The surface this antibody covers is made of two helices and their neighbouring loops, where hydrophobic side chains lie among charged ones and exposed backbone offers hydrogen bonds. It belongs to a bacterial response regulatory domain-containing protein.

The target's sequence: MNVLIVDDALVIRKNLTKFFNNLGHKVLSEAKNGAEAVVLCKTINEKIDLITMDITMPEMDGIEATKLIKEILPDVNIIMITSHGQEELVSESLKVGAKNFVLKPITEEKLEHVIGTLYKEYAKEEDEELIDEA

The starting antibody Fv: VH: EVQLLESGGGLVQPGGSLRLSCAASGFTLSDKFMAWVRQAPGKGLEWVSLLNGNRGQRYYADSVKGRFTISRDNSKNTLFLQMNRLRVEDTAVYFCVRVDTKLQGVFELWGRGTLVTVSS VL: DIQMTQSPSTLSASVGDRVTMTCRASQTITNLVAWYQQKPGKAPKLLIYQASKLQSGIPSRFSGSGSGTEFTLTISSLQPDDVATYYCQQYLLFWTFGLGTKVEIK

The two are predicted to dock like this:
Amino acid sequence: MNVLIVDDALVIRKNLTKFFNNLGHKVLSEAKNGAEAVVLCKTINEKIDLITMDITMPEMDGIEATKLIKEILPDVNIIMITSHGQEELVSESLKVGAKNFVLKPITEEKLEHVIGTLYKEYAKEEDEELIDEA
Amino acid sequence: EVQLLESGGGLVQPGGSLRLSCAASGFTLSDKFMAWVRQAPGKGLEWVSLLNGNRGQRYYADSVKGRFTISRDNSKNTLFLQMNRLRVEDTAVYFCVRVDTKLQGVFELWGRGTLVTVSS
Amino acid sequence: DIQMTQSPSTLSASVGDRVTMTCRASQTITNLVAWYQQKPGKAPKLLIYQASKLQSGIPSRFSGSGSGTEFTLTISSLQPDDVATYYCQQYLLFWTFGLGTKVEIK
């Protein structure tokens, strides 16, 4: 997959780049805030398959960026990168078009799992089975 | 000597079709972001369509979706706008535009425009 | 959709005057505003991008300012060559223009 990484912290962007490369994915570019991410979605020449989106960022947060990006790239998968205590913001981001989320600290295993669920109808069917127990 | 030259404008009846051409010179069009912008007589500017460089992603203003198609022929270094089911409201000068992606998507190079008149 | 409201619609001033026109976005667009000059019968010409950056070849009497939702274009000393219609444009989400400010000499 072709990946765009959006986070205001350099260390997080570098870690995510390493994890995606190890998983055999290409990181097309990075953005330091939501507005840069929106601009890259309009201006990058390659197809963007996946965006990792931090929620709290300067200039434009990840929720507003997700909303705008889904207008530009309706089919793109957006995975929120979230911290403990951001549950309400995660819920809001899902309502505006985010596909899923990953709780910090981010690990290669967490990313591989979330990416795996994007590719499989089977993961959807397993979720339906779990819902039956509730 | 970088320039854009539009052609193919003219008079057409409502419901008719017209194809605009934009010849690019002094640069290679195939990896550039290109757009069409129109201006009705005595009115302001309206973005119509954009073609994303190598990927060929196409975007349209709501006013033209389903009726207009942006395309290019890389062998002729030429951008096109196919306009179908034309309406009186489509009457305008149509500008071909190159989008500068290094400047985050501004309309940096404009052609001289070609006039489309939709009238019975 | 992000709407751009431009004012005034017409501005008359004397040669040498400082003139200012404004543009308001319906939501924050950060600094992603461009300003264009258009003379009758001509294509628009880019003057300002990223709210305040002057395009190459544009005279330094043109300047832009603002961020968020409020933006201005200023001509520090109006010249006869500056008679034109000026358009602001947001380019954060697709592309939307203001209705223009026509600048005239008294």

HC and LC mark the binder's heavy and light chains, each numbered sequentially rather than by an antibody scheme; unmarked residues are the target's. All structures, and all judgements of whether a substitution strengthens, weakens or preserves binding, are computed rather than measured.

With LC T30Y, does the binder become less sticky toward the target?

Yes, it is predicted to be far less sticky. This CDR-L1 threonine only grazes A35 and E59. With tyrosine, no reliable complex emerges, perhaps because the ring is too bulky here. The starting antibody remains the working design.

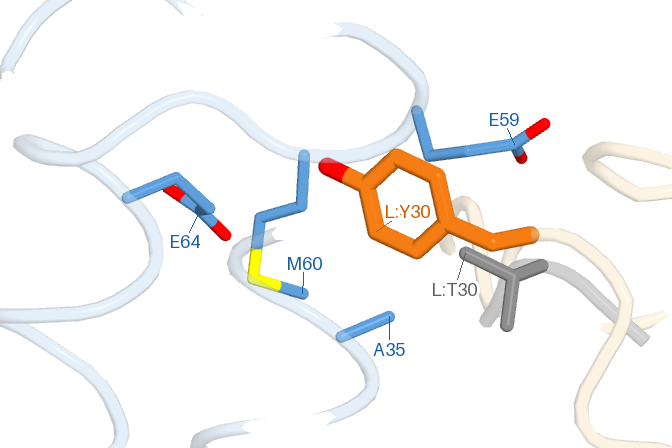
LC T30Y near A35, E59, M60 and E64, with the old side chain gray, the new one orange and target residues blue. The close-ups each come from a single predicted structure, whose polar contacts are dashed; a bond that most other predictions lack is treated as absent in the text.

Does HC N52K retain, exceed or fall short of the working design's binding?

It is predicted to exceed it. The CDR-H2 asparagine merely brushes K42, I44 and N45, whereas lysine lies against K42 and hydrogen-bonds to the backbone of C41 and I44. Its length probably brings its amine to carbonyls exposed at the helix's end. HC G53 also gains a backbone hydrogen bond to N45, although light-chain contacts with V39, K42 and L68 thin out. The substitution is kept.

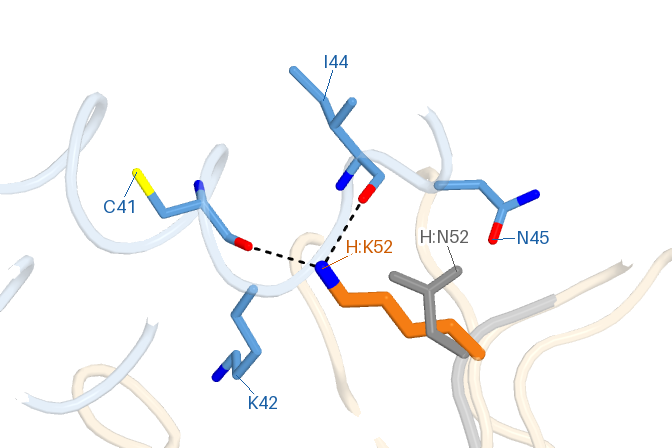
HC N52K beside C41, K42, I44 and N45, with the old binder laid onto the new pose.

What is the verdict on LC T30Y in this new background: a help, a hindrance or neither?

A severe hindrance, by prediction. The threonine again skims A35 and E59, and tyrosine again leaves the binder without a convincing placement.

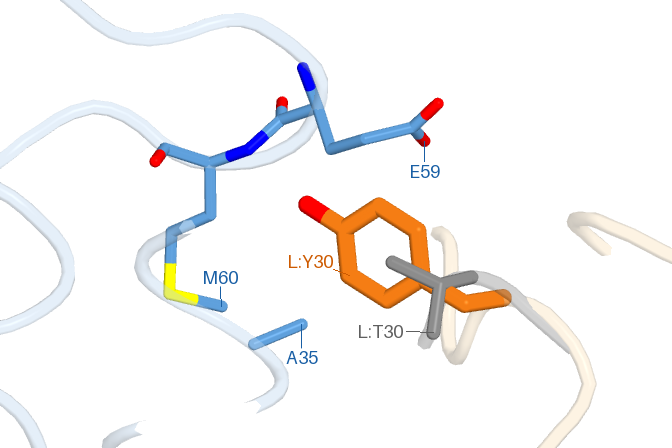
LC T30Y with A35, E59 and M60.

Can I order HC F33W without worrying about losing binding?

No, binding is expected to drop sharply. The CDR-H1 phenylalanine rests against T43 and N45. The candidate cannot be docked with confidence, suggesting that the larger indole does not fit there.

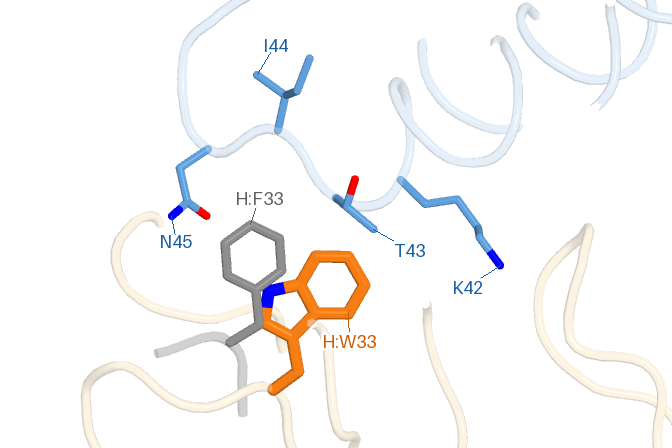
HC F33W beside K42, T43, I44 and N45.

Is HC R55I + LC L93Y a better binder than the working design?

No, it is modelled as a poorer one. In CDR-H2, isoleucine trades arginine's faint touch on L130 for packing against E46. In CDR-L3, tyrosine keeps leucine's contacts with E71 and I72, adds L68 and hydrogen-bonds to E71. However, the binder shifts, breaking hydrogen bonds from HC K52 to I44, HC G53 to N45 and LC Q27 to E64. These losses may outweigh the gains, but neither substitution can be blamed alone.

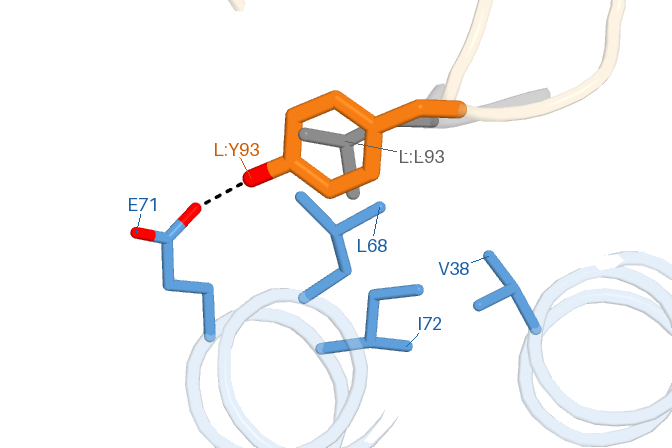
LC L93Y with V38, L68, E71 and I72.

Does HC Q104E make the binder less sticky?

Yes, much less, according to the prediction. The CDR-H3 glutamine leans on V39, and glutamate yields no trustworthy pose. Since their shapes are similar, the likely problem is a charge beside a hydrophobic side chain.

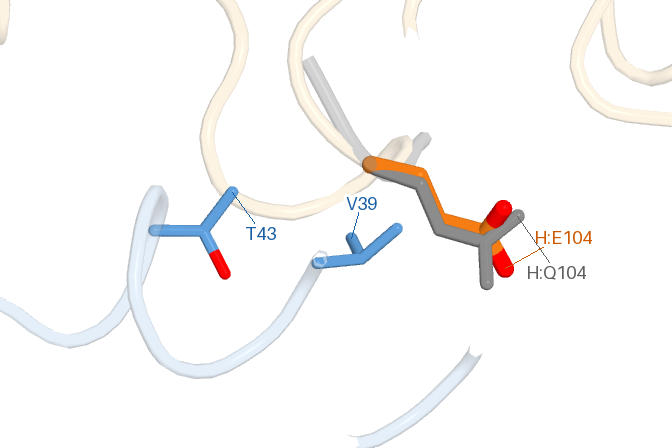
HC Q104E next to V39 and T43.

Does HC F33K + HC G53Q match, surpass or fall short of the working design?

Its computed binding falls far short. The ring against T43 and N45 becomes a flexible, charged chain, while the glycine whose backbone bonds to N45 acquires a side chain. No dependable complex results, and either change could be responsible.

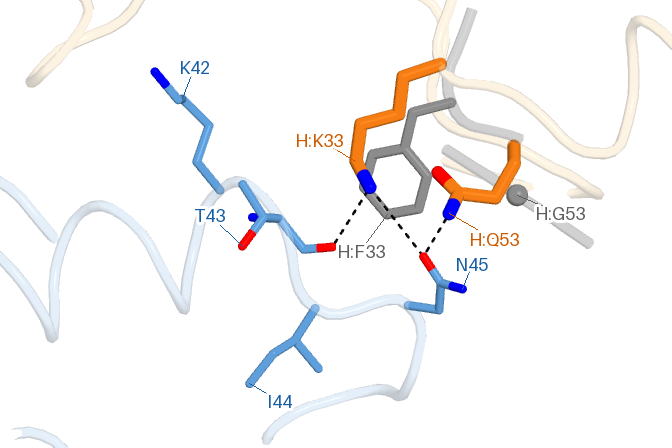
HC F33K + HC G53Q around K42, T43, I44 and N45.

Would you call HC Y59R + LC W95L a help, a hindrance or neither?

A major hindrance to predicted binding. HC Y59 sits against I72 and hydrogen-bonds to its backbone, while LC W95 lies against K42. Replacing both rings leaves the pose uncertain, plausibly through lost packing, though their effects cannot be separated.

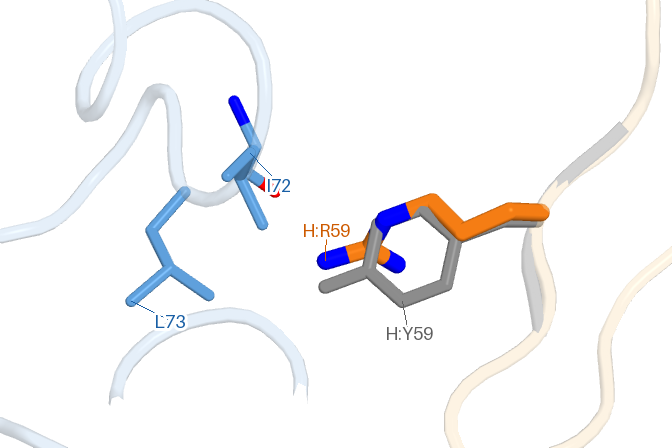
HC Y59R near I72 and L73, with the candidate laid onto the earlier design's pose.

Is HC Y59F + LC L93F safe to order without losing binding?

Yes, binding is predicted to improve. HC F59 stays against I72 but gives up the hydroxyl's bond to that residue's backbone, which HC Q57 now bonds instead. LC F93 keeps E71 and I72 and extends to L68, and LC L92 regains its backbone bond to K42. Phenylalanine plausibly suits this largely hydrophobic patch, but tyrosine also reaches L68 in the earlier, poorer pair, so that contact alone is no guarantee. Both substitutions enter the working design and share the credit.

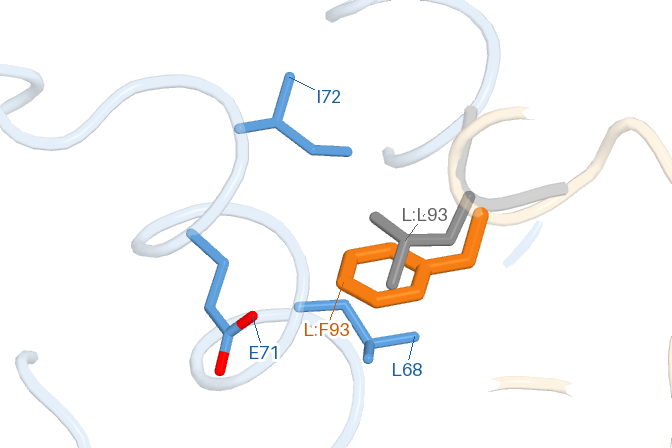
LC L93F with L68, E71 and I72.

Does the HC F33G version bind better than this working design?

No, it is predicted to bind far worse. Glycine loses the ring's packing on T43 and N45 and makes no lasting contact. The binder shifts, gaining light-chain contacts with A35, E59 and M60 while losing heavy-chain ones with V39, N45 and I72. Taken with the tryptophan result, this suggests a site sized for phenylalanine.

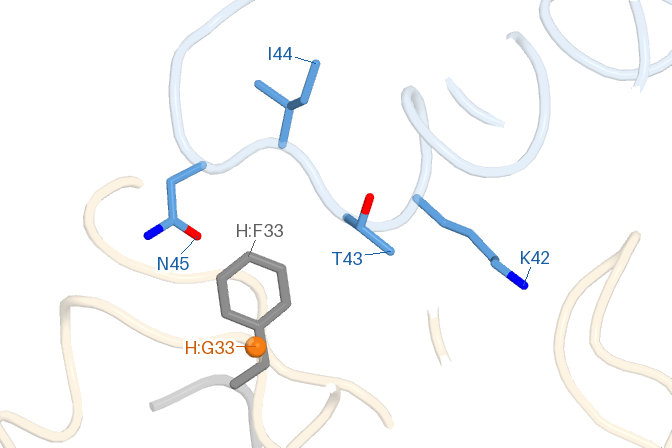
HC F33G beside K42, T43, I44 and N45.

With HC F59W + LC W95F, does the binder lose stickiness?

Yes, the modelled loss is large. HC W59 keeps the packing on I72 and adds a bond to its backbone, but LC F95 no longer holds K42. HC K52 exchanges its contacts with C41 and K42 for N45 and E46, and HC G53 loses its bond to N45. The disruption around K42 may be the cost, though neither substitution is tested alone.

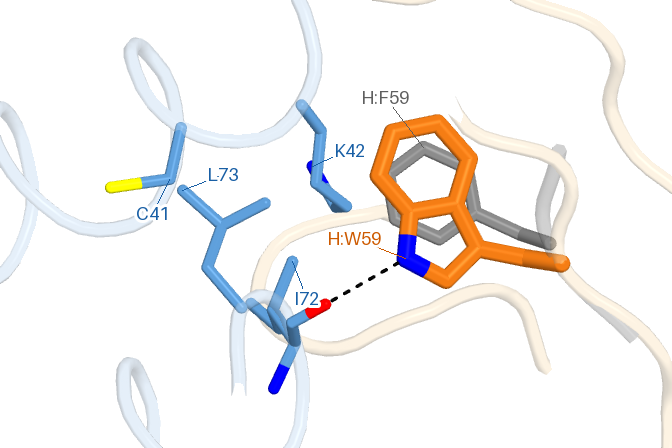
HC F59W with C41, K42, I72 and L73.

Does HC Q104S retain the working design's binding, exceed it or fall short?

It falls short in the prediction. Serine only grazes V39 and T43, apparently too short to replace glutamine's packing on V39. A new contact between LC L92 and M60 does not compensate.

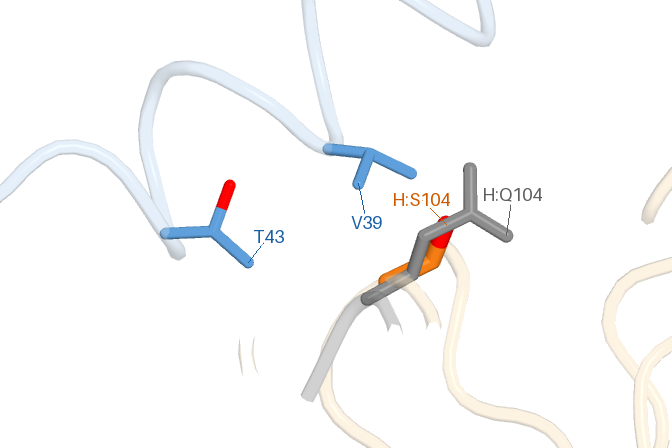
HC Q104S next to V39 and T43.

Does HC G105E help binding, hinder it or do neither?

It is predicted to hinder it greatly. This CDR-H3 glycine lies just within reach of T43. Glutamate gives no credible pose, possibly for lack of room.

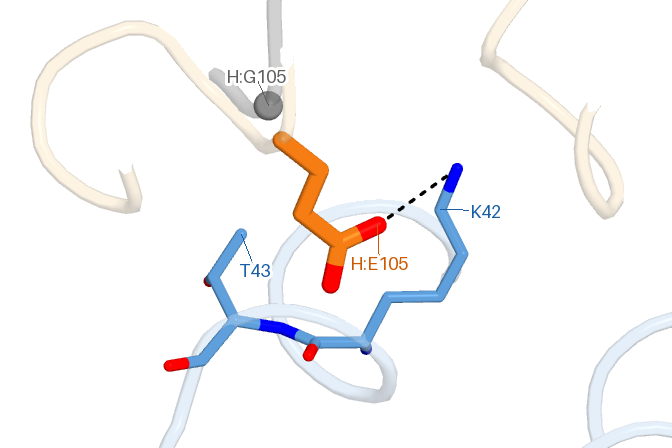
HC G105E near K42 and T43.

Could I order HC N54D without fear of weaker binding?

Yes, binding is expected to hold steady. Both residues hydrogen-bond to N45 through their backbone, which may explain why the swap matters little. With no clear gain, the working design keeps asparagine.

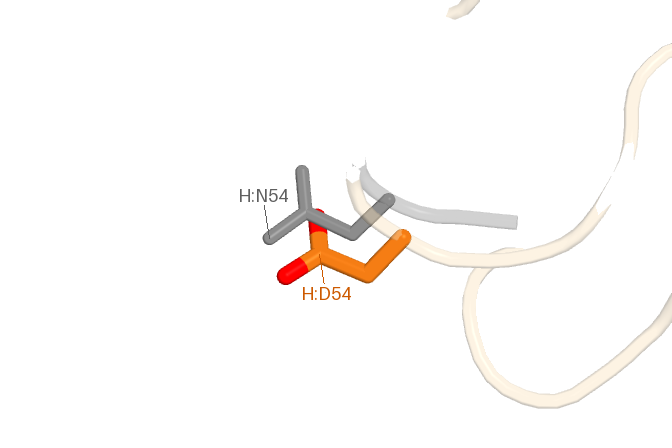
HC N54D, with no target residue close enough to be drawn.

Could you check whether HC G105R makes a better binder?

It makes a much poorer one, by prediction. Replacing the glycine beside T43 again leaves no reliable complex. Since opposite charges both fail, side-chain bulk or a need for glycine's backbone flexibility is the likelier cause.

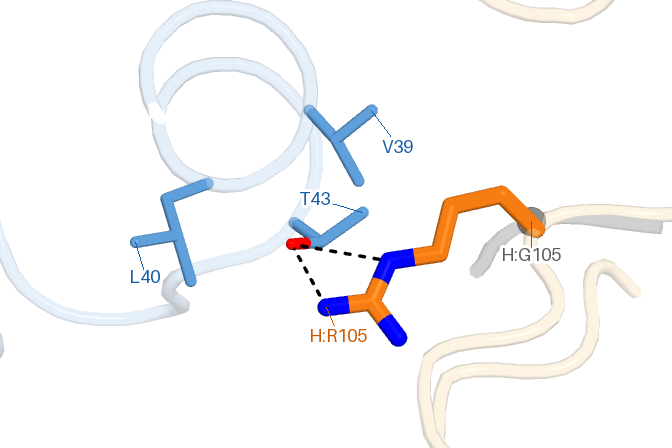
HC G105R near V39, L40 and T43.

Is the binder less sticky with LC Y91L?

No, it is predicted to be stickier. Tyrosine and leucine make the same backbone hydrogen bond to K42, so the direct contact does not explain the gain. Nearby, however, LC T30 now meets E59, LC L32 meets V39 and LC L92 meets M60. The smaller side chain may let these loops settle closer. The substitution is carried forward.

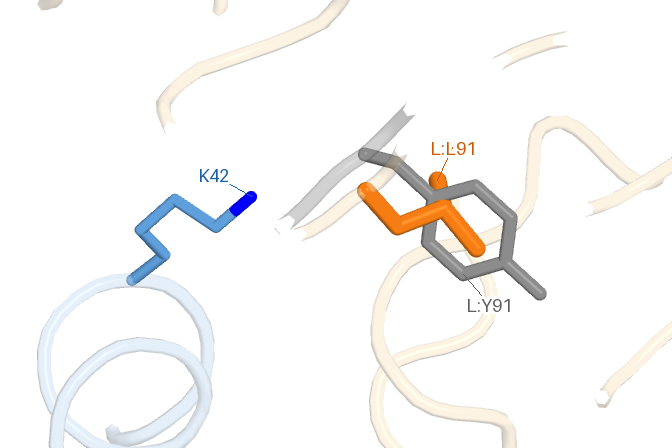
LC Y91L beside K42.

Does LC L92F equal, exceed or fall short of the updated working design?

Its predicted binding falls far short. Phenylalanine keeps leucine's contacts with A35, V38, M60 and L68 and its backbone bond to K42, and adds V39. Yet HC T101 loses T43 and LC T30 loses E59, so the larger ring may wedge other parts of the interface apart.

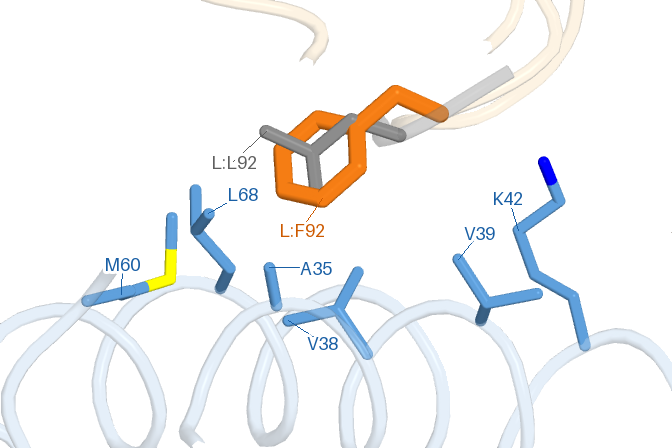
LC L92F among A35, V38, V39, K42, M60 and L68.

The best design overall carries HC N52K + HC Y59F + LC Y91L + LC L93F. It is predicted to bind far better than the start, with a confidently modelled interface.

Its sequence: VH: EVQLLESGGGLVQPGGSLRLSCAASGFTLSDKFMAWVRQAPGKGLEWVSLLKGNRGQRFYADSVKGRFTISRDNSKNTLFLQMNRLRVEDTAVYFCVRVDTKLQGVFELWGRGTLVTVSS VL: DIQMTQSPSTLSASVGDRVTMTCRASQTITNLVAWYQQKPGKAPKLLIYQASKLQSGIPSRFSGSGSGTEFTLTISSLQPDDVATYYCQQLLFFWTFGLGTKVEIK

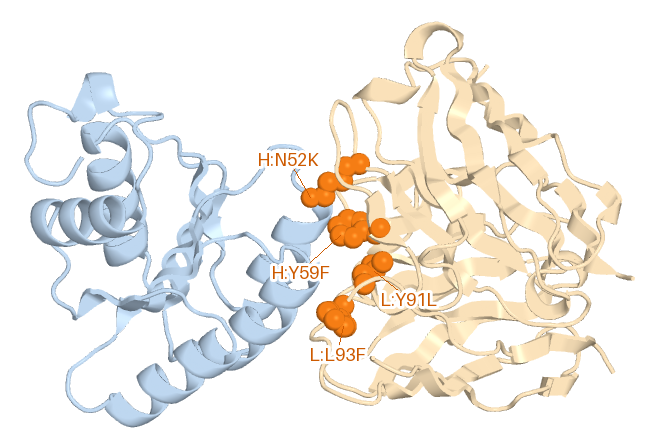
The final complex, with the target pale blue, the binder pale orange and side chains that differ from the start as orange spheres.

What, then, does this target want from a binder?

The predictions favor hydrogen bonds to the stretch from C41 to N45, supplied by lysine at HC 52 and the backbone of HC 53 and HC 54, with phenylalanine at HC 33 packed alongside. They favor surrounding K42 with LC W95 and the backbone of LC 91, LC 92 and LC 94, with leucine preferred to tyrosine at LC 91. On the hydrophobic patch, they favor leucine at LC 92 against A35, V38, M60 and L68, and the paired phenylalanines at HC 59 and LC 93 around I72. V39 appears best served by a long, neutral side chain such as glutamine at HC 104.

They disfavor tyrosine at LC 30, phenylalanine at LC 92, tryptophan or glycine at HC 33, glutamate or serine at HC 104, and large charged replacements for HC G105. Extra contacts at one position tend not to improve predicted binding when they come with a broad loss of hydrogen bonds elsewhere.